# Interface edits in a minibinder against GINS subunit PSF2

The target was DNA replication complex GINS protein PSF2 from Agaricomycetes.

Target sequence: MALPPPLRTSVTPPELELIASEQLVEIVPLIAMERTAFISGAYGPLRPPSKCKIPIWMATNLKLKKKCHIVPPEWLDVDFLQARLAEETTQPEFSKLPFRFAEVAKILLDIAQDDIPNSDKILVLLKDIREARQAKSRDGLRNIDHNELTLPNLCSMEINEIRPFFIRAMNVLTQITRDPAGVDNGRLDGF

Starting binder sequence: SLHAFMVLMQILFSLFREERKKMKSEADYRRVMREFKQIIYDASLHFGMDPDLYVREFERQNQ

Predicted starting complex, target first:
Amino acid sequence: MALPPPLRTSVTPPELELIASEQLVEIVPLIAMERTAFISGAYGPLRPPSKCKIPIWMATNLKLKKKCHIVPPEWLDVDFLQARLAEETTQPEFSKLPFRFAEVAKILLDIAQDDIPNSDKILVLLKDIREARQAKSRDGLRNIDHNELTLPNLCSMEINEIRPFFIRAMNVLTQITRDPAGVDNGRLDGF
Amino acid sequence: SLHAFMVLMQILFSLFREERKKMKSEADYRRVMREFKQIIYDASLHFGMDPDLYVREFERQNQ
């Protein structure tokens, strides 16, 4: 018997942080520790002062116990983020940022601000990048609102890129009640 | 690619808007809304975009 996937009203900030905490981060351990197997994988050994990569959830635990220092990712840097902000404000494309940069940055700045040089400026840069991306997204989404869209303008490579997400959306829709008698007045209020 | 991502967002937003007109129950609306938010979030991450921007915009358009 398989458990159904959990259903959620929205993806909350704590849920985003939990997902992001499975990513690896480099640390400088302050204690020695043998290689340890967890359900998600085996990590270690920790051999001070040699750097190693461990999951952020493990690094959080060690940092809070003062048993490691976090090595900030290369992208969590003033010069790197300034370049990305410049791209975000001048280029029509979205700049390249790490997959979960906002979630990882929040976690690391919450627990290891002392290990992150210029953390106050980094916070401002991250905010500015998110605001610039939001402005570009609104412009793109405005175009979506003005046009009816079908699939005919996609190449096969682009169709393959989006297919899993499109199929998920269609599967969700096949489970709704579709009685057209109520739809014209049945616009749902509630959000 | 960015093009594929933006087309996908256009499809998801448009598809939800059209299907919202046909939904009879608040339970279906809330479930579909929640599932589409998750799909938008996962797609944003997959394509290297900020998921909060697209999920929040989806929420805003459907308030």
């Amino acid at each position: 018997m398989a458990l159904p996937p959990p259903l959620r009203t929205s993806v909350t900030p704590p849920e985003l942080e939990l997902i992001a905490s499975e990513q690896l981060v480099e640390i400088v351990p302050l204690i020695a520790m043998e290689r340890t197997a967890f359900i998600s994988g085996a990590y270690g050994p920790l051999r001070p002062p040699s750097k190693c990569k461990i999951p952020i959830w493990m690094a959080t635990n060690l940092k809070l116990k003062k048993k490691c220092h976090i090595v900030p990712p290369e992208w969590l840097d003033v010069d790197f983020l300034q370049a990305r902000l410049a791209e975000e404000t001048t280029q029509p494309e979205f700049s390249k940022l790490p997959f979960r940069f906002a979630e990882v940055a929040k976690i690391l700045l919450d627990i290891a601000q002392d290990d992150i040089p210029n953390s106050d400026k980094i916070l401002v840069l991250l905010k500015d990048i998110r605001e610039a991306r939001q402005a570009k997204s609104r412009d793109g989404l405005r175009n979506i609102d003005h046009n009816e869209l079908t699939l005919p303008n996609l190449c096969s490579m682009e169709i393959n890129e989006i297919r899993p997400f499109f199929i998920r959306a269609m599967n969700v829709l096949t489970q709704i009640t579709r009685d057209p008698a109520g739809v014209d007045n049945g616009r749902l209020d509630g959000f | 690619s960015l093009h594929a991502f933006m087309v996908l967002m256009q499809i998801l937003f448009s598809l939800f808007r059209e299907e919202r007109k046909k939904m009879k129950s608040e339970a279906d609306y809330r479930r579909v809304m929640r599932e589409f938010k998750q799909i938008i979030y996962d797609a944003s991450l997959h394509f290297g975009m900020d998921p909060d921007l697209y999920v929040r915009e989806f929420e805003r358009q459907n308030q």

All structures and binding effects described here came from computation rather than measurement.

## Helices 1 and 2

The first design changed binder K to V at position 21 and K to N at position 37. K21 had no lasting target contact, and K37 only grazed target S10. Carrying these edits, the binder was predicted to attach about as firmly as the starting design, which remained the current lead. Neither new residue engaged the target, suggesting that these positions contributed little.

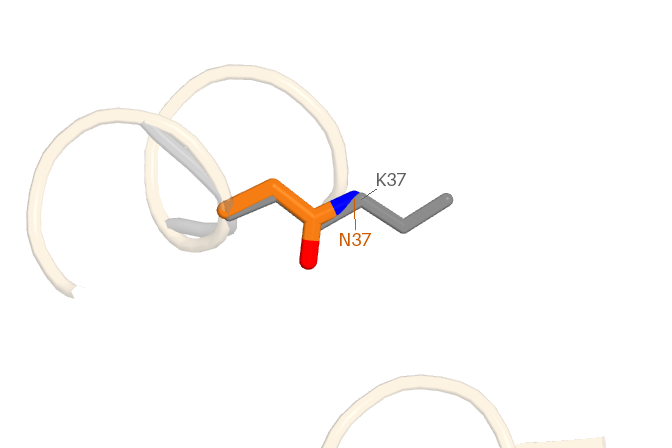
K to N at position 37, with the old side chain gray and the new one orange; target residues, blue in close-ups, were too distant to draw. Each close-up shows one of several predicted models, with close polar atoms joined by dashes; the discussion ignores those that don't recur across predictions.

Next came V to I at position 7 and L to E at position 45, where the old side chains met target L154 and F99, respectively. Predicted affinity roughly held, and neither edit was kept. Binder I7 still lay against target L154, while E45 made no regular contact, so the F99 contact appeared dispensable at this stage.

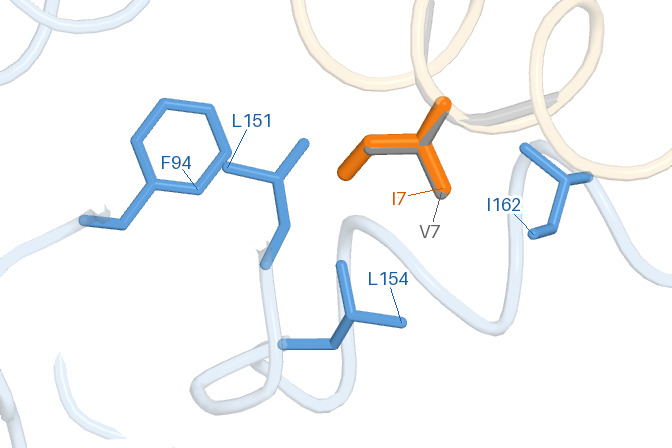
V to I at position 7, with target F94, L151, L154 and I162.

Helix 2 then received K to R at position 37, Q to Y at position 38 and L to I at position 45. Binder K37 had brushed target S10, Q38 had brushed V11 and R168, and L45 had rested on F99. Introducing the edits left computed affinity about level, and the current lead stood. Only binder Y38 still reached the target, lightly at R168, so the added bulk apparently bought no useful packing.

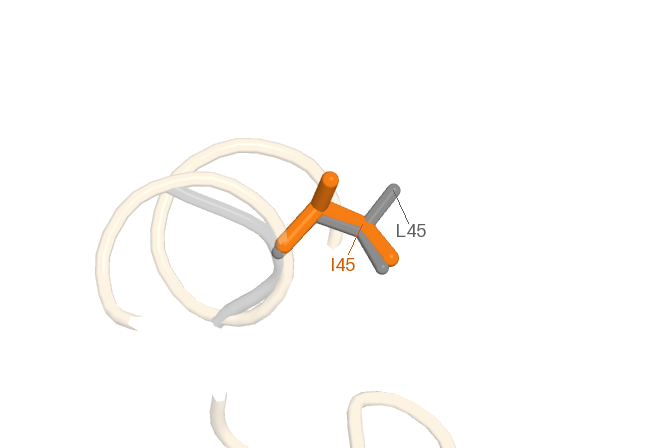
L to I at position 45, with no target residue near enough to draw.

Another design paired L to V at position 2 with R to Q at position 56. Binder L2 had touched target E93 and F94, whereas R56, in helix 3, had no regular partner. This binder was expected to bind about as avidly as the current lead and was not adopted. Neither replacement held a contact, implying that the packing at position 2 mattered little in this pose.

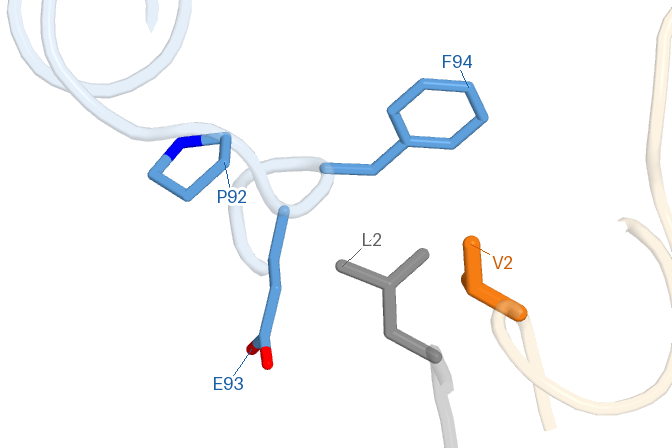
L to V at position 2, with target P92, E93 and F94.

## Helix 3 and its junction with helix 2

A single edit, L to F at position 53, replaced a helix 3 side chain that lay against target Q134. When introduced, it greatly improved predicted binding, and this design became the current lead. Binder F53 spread across target Q134, S137 and R138, probably because a broad aromatic ring covered adjacent helical turns better than leucine did.

The pose also moved. Binder M6 left target G140 for S137 and L141, and binder Q10 gained a hydrogen bond to the target G140 backbone, although binder E57 and Q61 lost contacts with target L141 and D145. Some of the benefit may have come from this reseating.

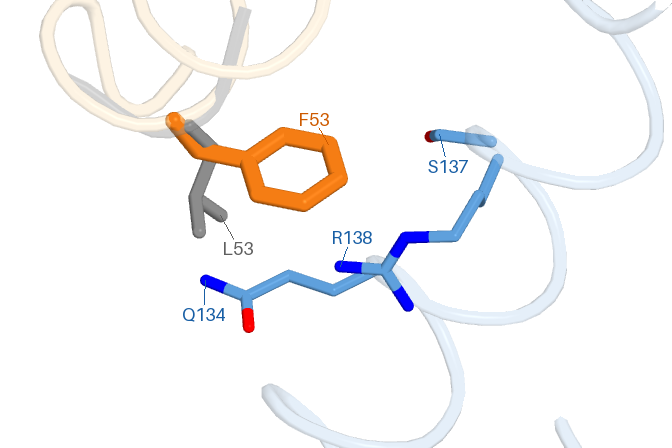
L to F at position 53, with target Q134, S137 and R138.

On that background, L to I at position 45 was combined with M to Q at position 49. Binder L45 now sat against target V11 and L16, its backbone hydrogen-bonded to target R100, while loop residue M49 touched target F94. Carrying both edits, the binder was predicted to attach far less firmly, and they were dropped. Both positions disengaged, and binder Y41 lost its hold on target V11. Altered branching at 45 or added polarity at 49 could have been responsible.

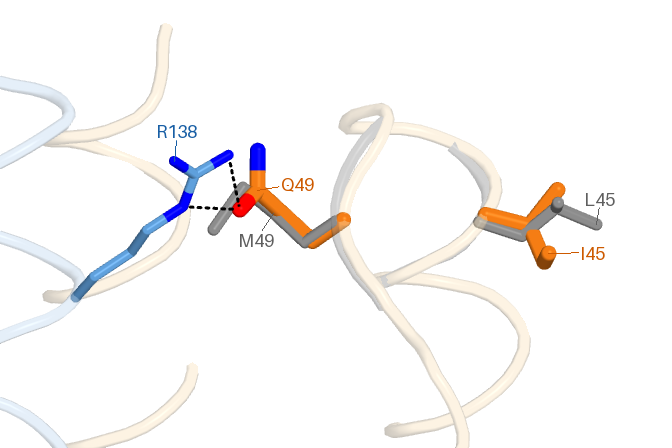
L to I at position 45 and M to Q at position 49, with target R138.

## The helix 1 face and surrounding contacts

The next edits were A to K at position 4, which had touched target E158, and V to F at position 7, which had touched target P152 and L154. With both in place, predicted affinity fell steeply, and the pair was rejected. The binder could not be placed reliably. Both side chains had grown, so crowding was plausible, even though lysine complemented the charge of target E158.

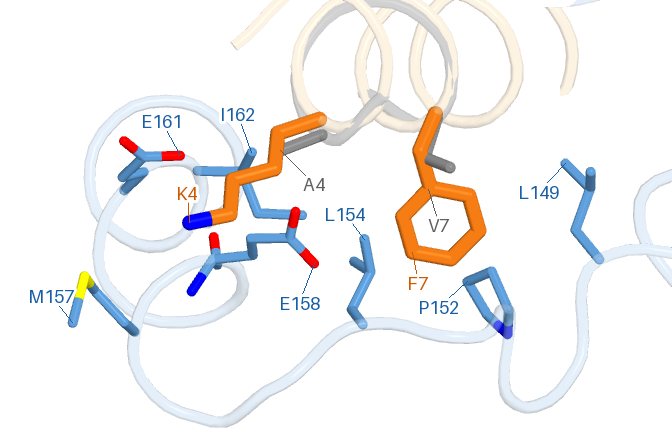
A to K at position 4 and V to F at position 7, overlaid on the earlier pose near target P152, L154, E158 and E161.

L to M at position 45 was then tested alone, replacing the leucine beside target V11, L16 and R100. Introducing it sharply lowered computed affinity, so leucine stayed. Binder M45 kept none of those contacts, and binder P51 also left target L16. Hydrophobicity alone seemed insufficient: the long, flexible methionine probably fitted this patch poorly.

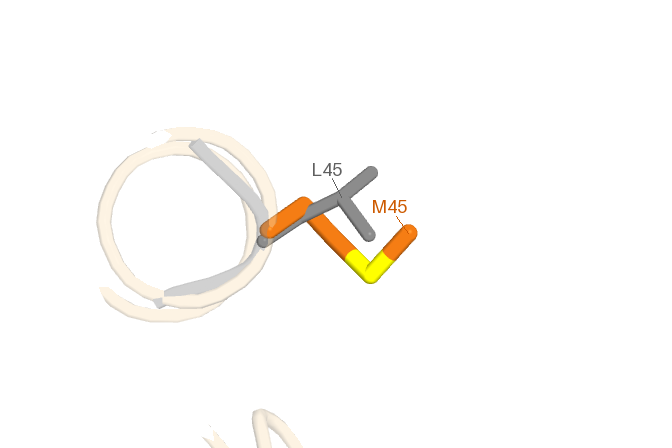
L to M at position 45, with no target residue within drawing range.

F to L at position 13 removed a binder ring that had rested on target L141. The resulting binder was expected to bind far less avidly than the current lead and was discarded. No dependable pose emerged. The ring may have been needed to cover target L141 or to support the binder's own helical bundle.

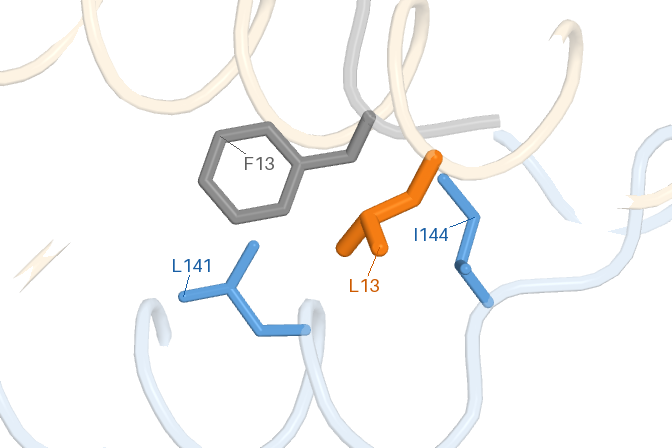
F to L at position 13, with target L141 and I144.

A further design combined M to V at position 9, E to D at position 18 and D to E at position 28. Binder M9 had skimmed target L141, E18 had lacked a regular partner, and D28 had met target I176. Together, the edits severely impaired predicted binding and were not kept. Their own contacts were unchanged and did not explain the loss. The pose shifted, however, and binder L2 and M6 came away from target F94, hinting at an indirect effect.

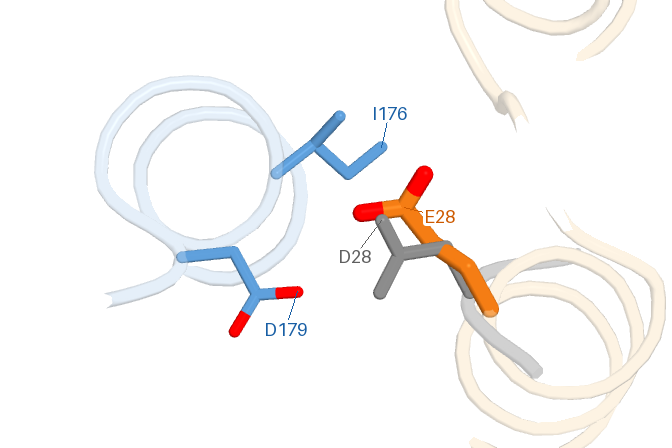
D to E at position 28, with target I176 and D179.

Q to R at position 10 was paired with E to Q at position 35. Binder Q10 had hydrogen-bonded to the target G140 backbone and touched I144 and L149, while binder E35 lay on target V172. Carrying these edits, the binder was predicted to attach more firmly and became the current lead. Binder R10 retained the G140 and I144 contacts, and Q35 stayed on V172. No new contact explained the gain. Both edits made the binder more positive, which may have helped, but neither was tested alone.

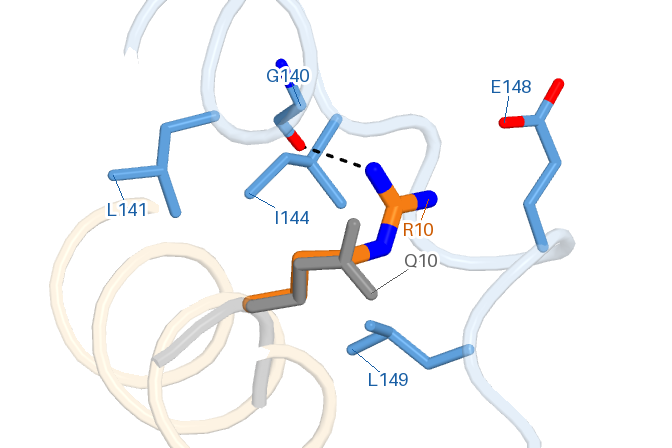
Q to R at position 10, with target G140, I144, E148 and L149.

K to R at position 24 altered a binder loop residue with no persistent target contact. With arginine there, modelled affinity was about the same, and lysine was retained. The replacement likewise found no partner, consistent with a conservative change outside the binding surface.

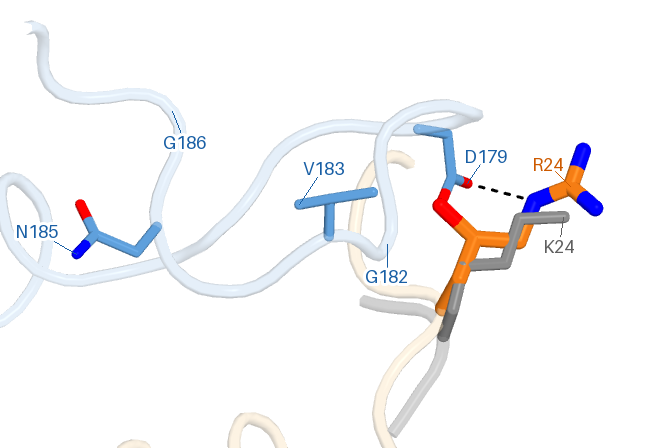
K to R at position 24, with target D179, V183 and N185.

Helix 1 next received L to I at position 2, L to F at position 12 and K to A at position 22. Binder L2 had contacted target F94, L12 had grazed target A169, and K22 had been unengaged. Introducing the set greatly lowered predicted affinity, and it was abandoned. Binder I2 moved to target R133 and Q134, F12 reached target F165, F166 and A169, and A22 brushed target R178. Meanwhile, binder L45 left target V11 and L16, so the new packing may have come at the expense of the wider fit.

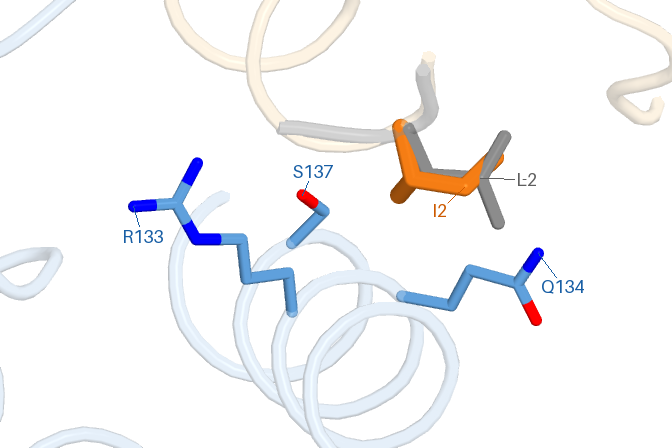
L to I at position 2, with target R133, Q134 and S137.

M to H at position 6 replaced a side chain spanning target F94, S137 and L141. This binder was expected to bind much less avidly than the current lead, so methionine stayed. Binder H6 touched target S137, G140 and L141 but missed F94, and hydrogen bonds from binder S1, Q38 and L45 disappeared. The rigid, more polar ring probably could not bridge the hydrophobic residues as methionine had.

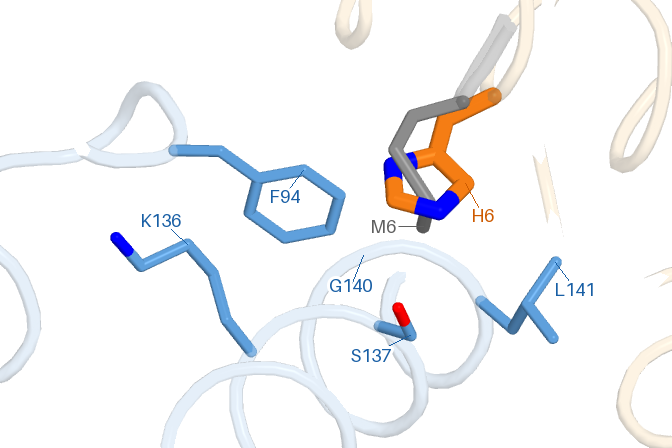
M to H at position 6, with target F94, S137, G140 and L141.

## Charged flanks and the helix 2 face

Another design combined E to K at position 18, L to V at position 45 and R to Y at position 60. Binder E18 had no settled contact, L45 engaged target V11, L16 and R100, and R60 sat near the like-charged target R138. When introduced together, the edits improved predicted binding and were carried forward.

Binder K18 lay against target H146 and hydrogen-bonded to its backbone, while V45 preserved leucine's contacts. Binder Y60 settled on target R142, which also gained a salt bridge with binder E57. Relief of charge repulsion and the added contacts were likely contributors, although no edit could be credited individually and valine may simply have been tolerated.

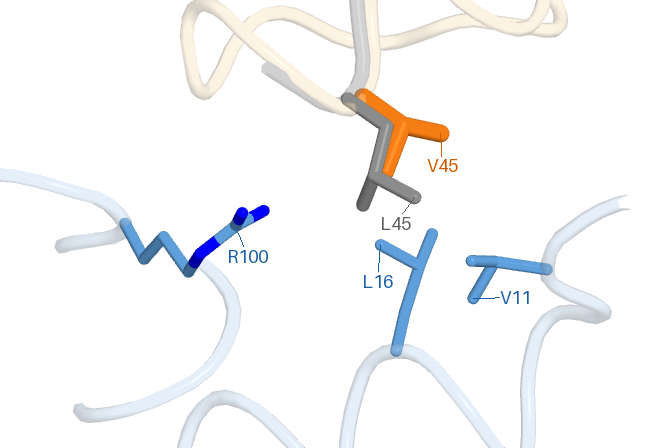
L to V at position 45, with target V11, L16 and R100.

I to M at position 39 was then paired with E to F at position 57. Binder I39 had nestled against target F165, R168 and A169, and E57 had formed salt bridges with target R138 and R142 while touching L141. Carrying these edits, the binder was predicted to attach far less firmly, and neither was kept. No trustworthy pose was obtained. Removing the carboxylate beside the arginines was a plausible cause, though poorer packing at position 39 could also have contributed.

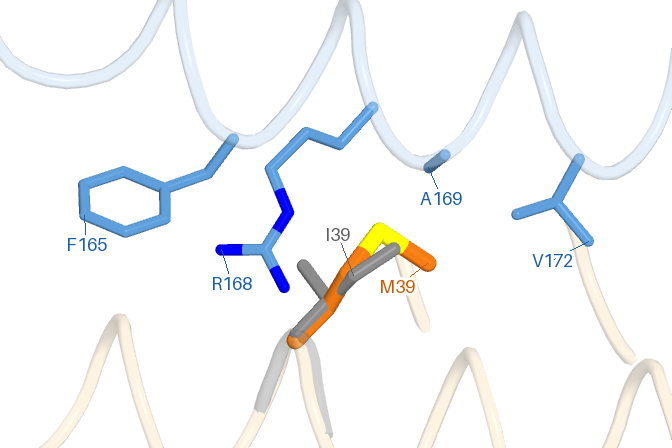
I to M at position 39, overlaid on the earlier pose with target F165, R168, A169 and V172.

## The whole interface

The best design was predicted to bind far better than the start. It carried Q to R at position 10, E to K at 18, E to Q at 35, L to V at 45, L to F at 53 and R to Y at 60.

Final binder sequence: SLHAFMVLMRILFSLFRKERKKMKSEADYRRVMRQFKQIIYDASVHFGMDPDFYVREFEYQNQ

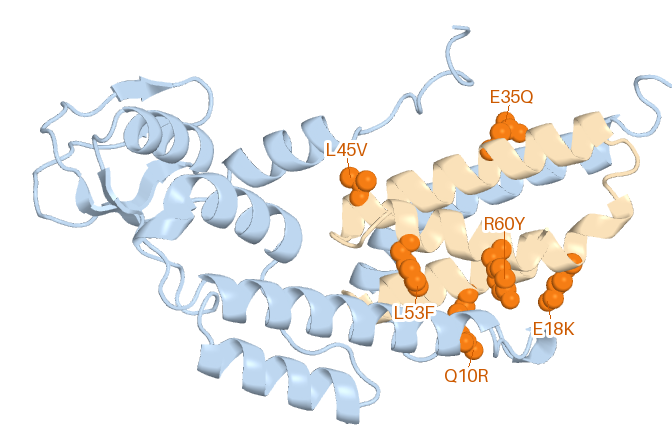
The final complex, with the target pale blue, the binder pale orange and the side chains that differ from the start as orange spheres.

The predictions favored close nonpolar packing along target Q134 to L141. The clearest evidence came from single edits, which supported phenylalanine at binder positions 53 and 13 and methionine at 6. Binder position 45 suited leucine or valine against target V11 and L16. Binder L8, I11, L15, F36, I39 and F47 covered the target helix around F165 to L173, although none was varied alone.

Around this core, combined edits favored binder R10 and K18 as hydrogen-bond donors to the target backbone, neutral glutamine at 35, and acidic E57 with uncharged Y60 facing target R138 and R142.

The predictions disfavored histidine at binder position 6, leucine at 13 and methionine at 45. Less directly, they argued against enlarging positions 4 and 7 together, pairing isoleucine at 45 with a polar residue at 49, removing the acid at 57, or leaving a positive charge at 60.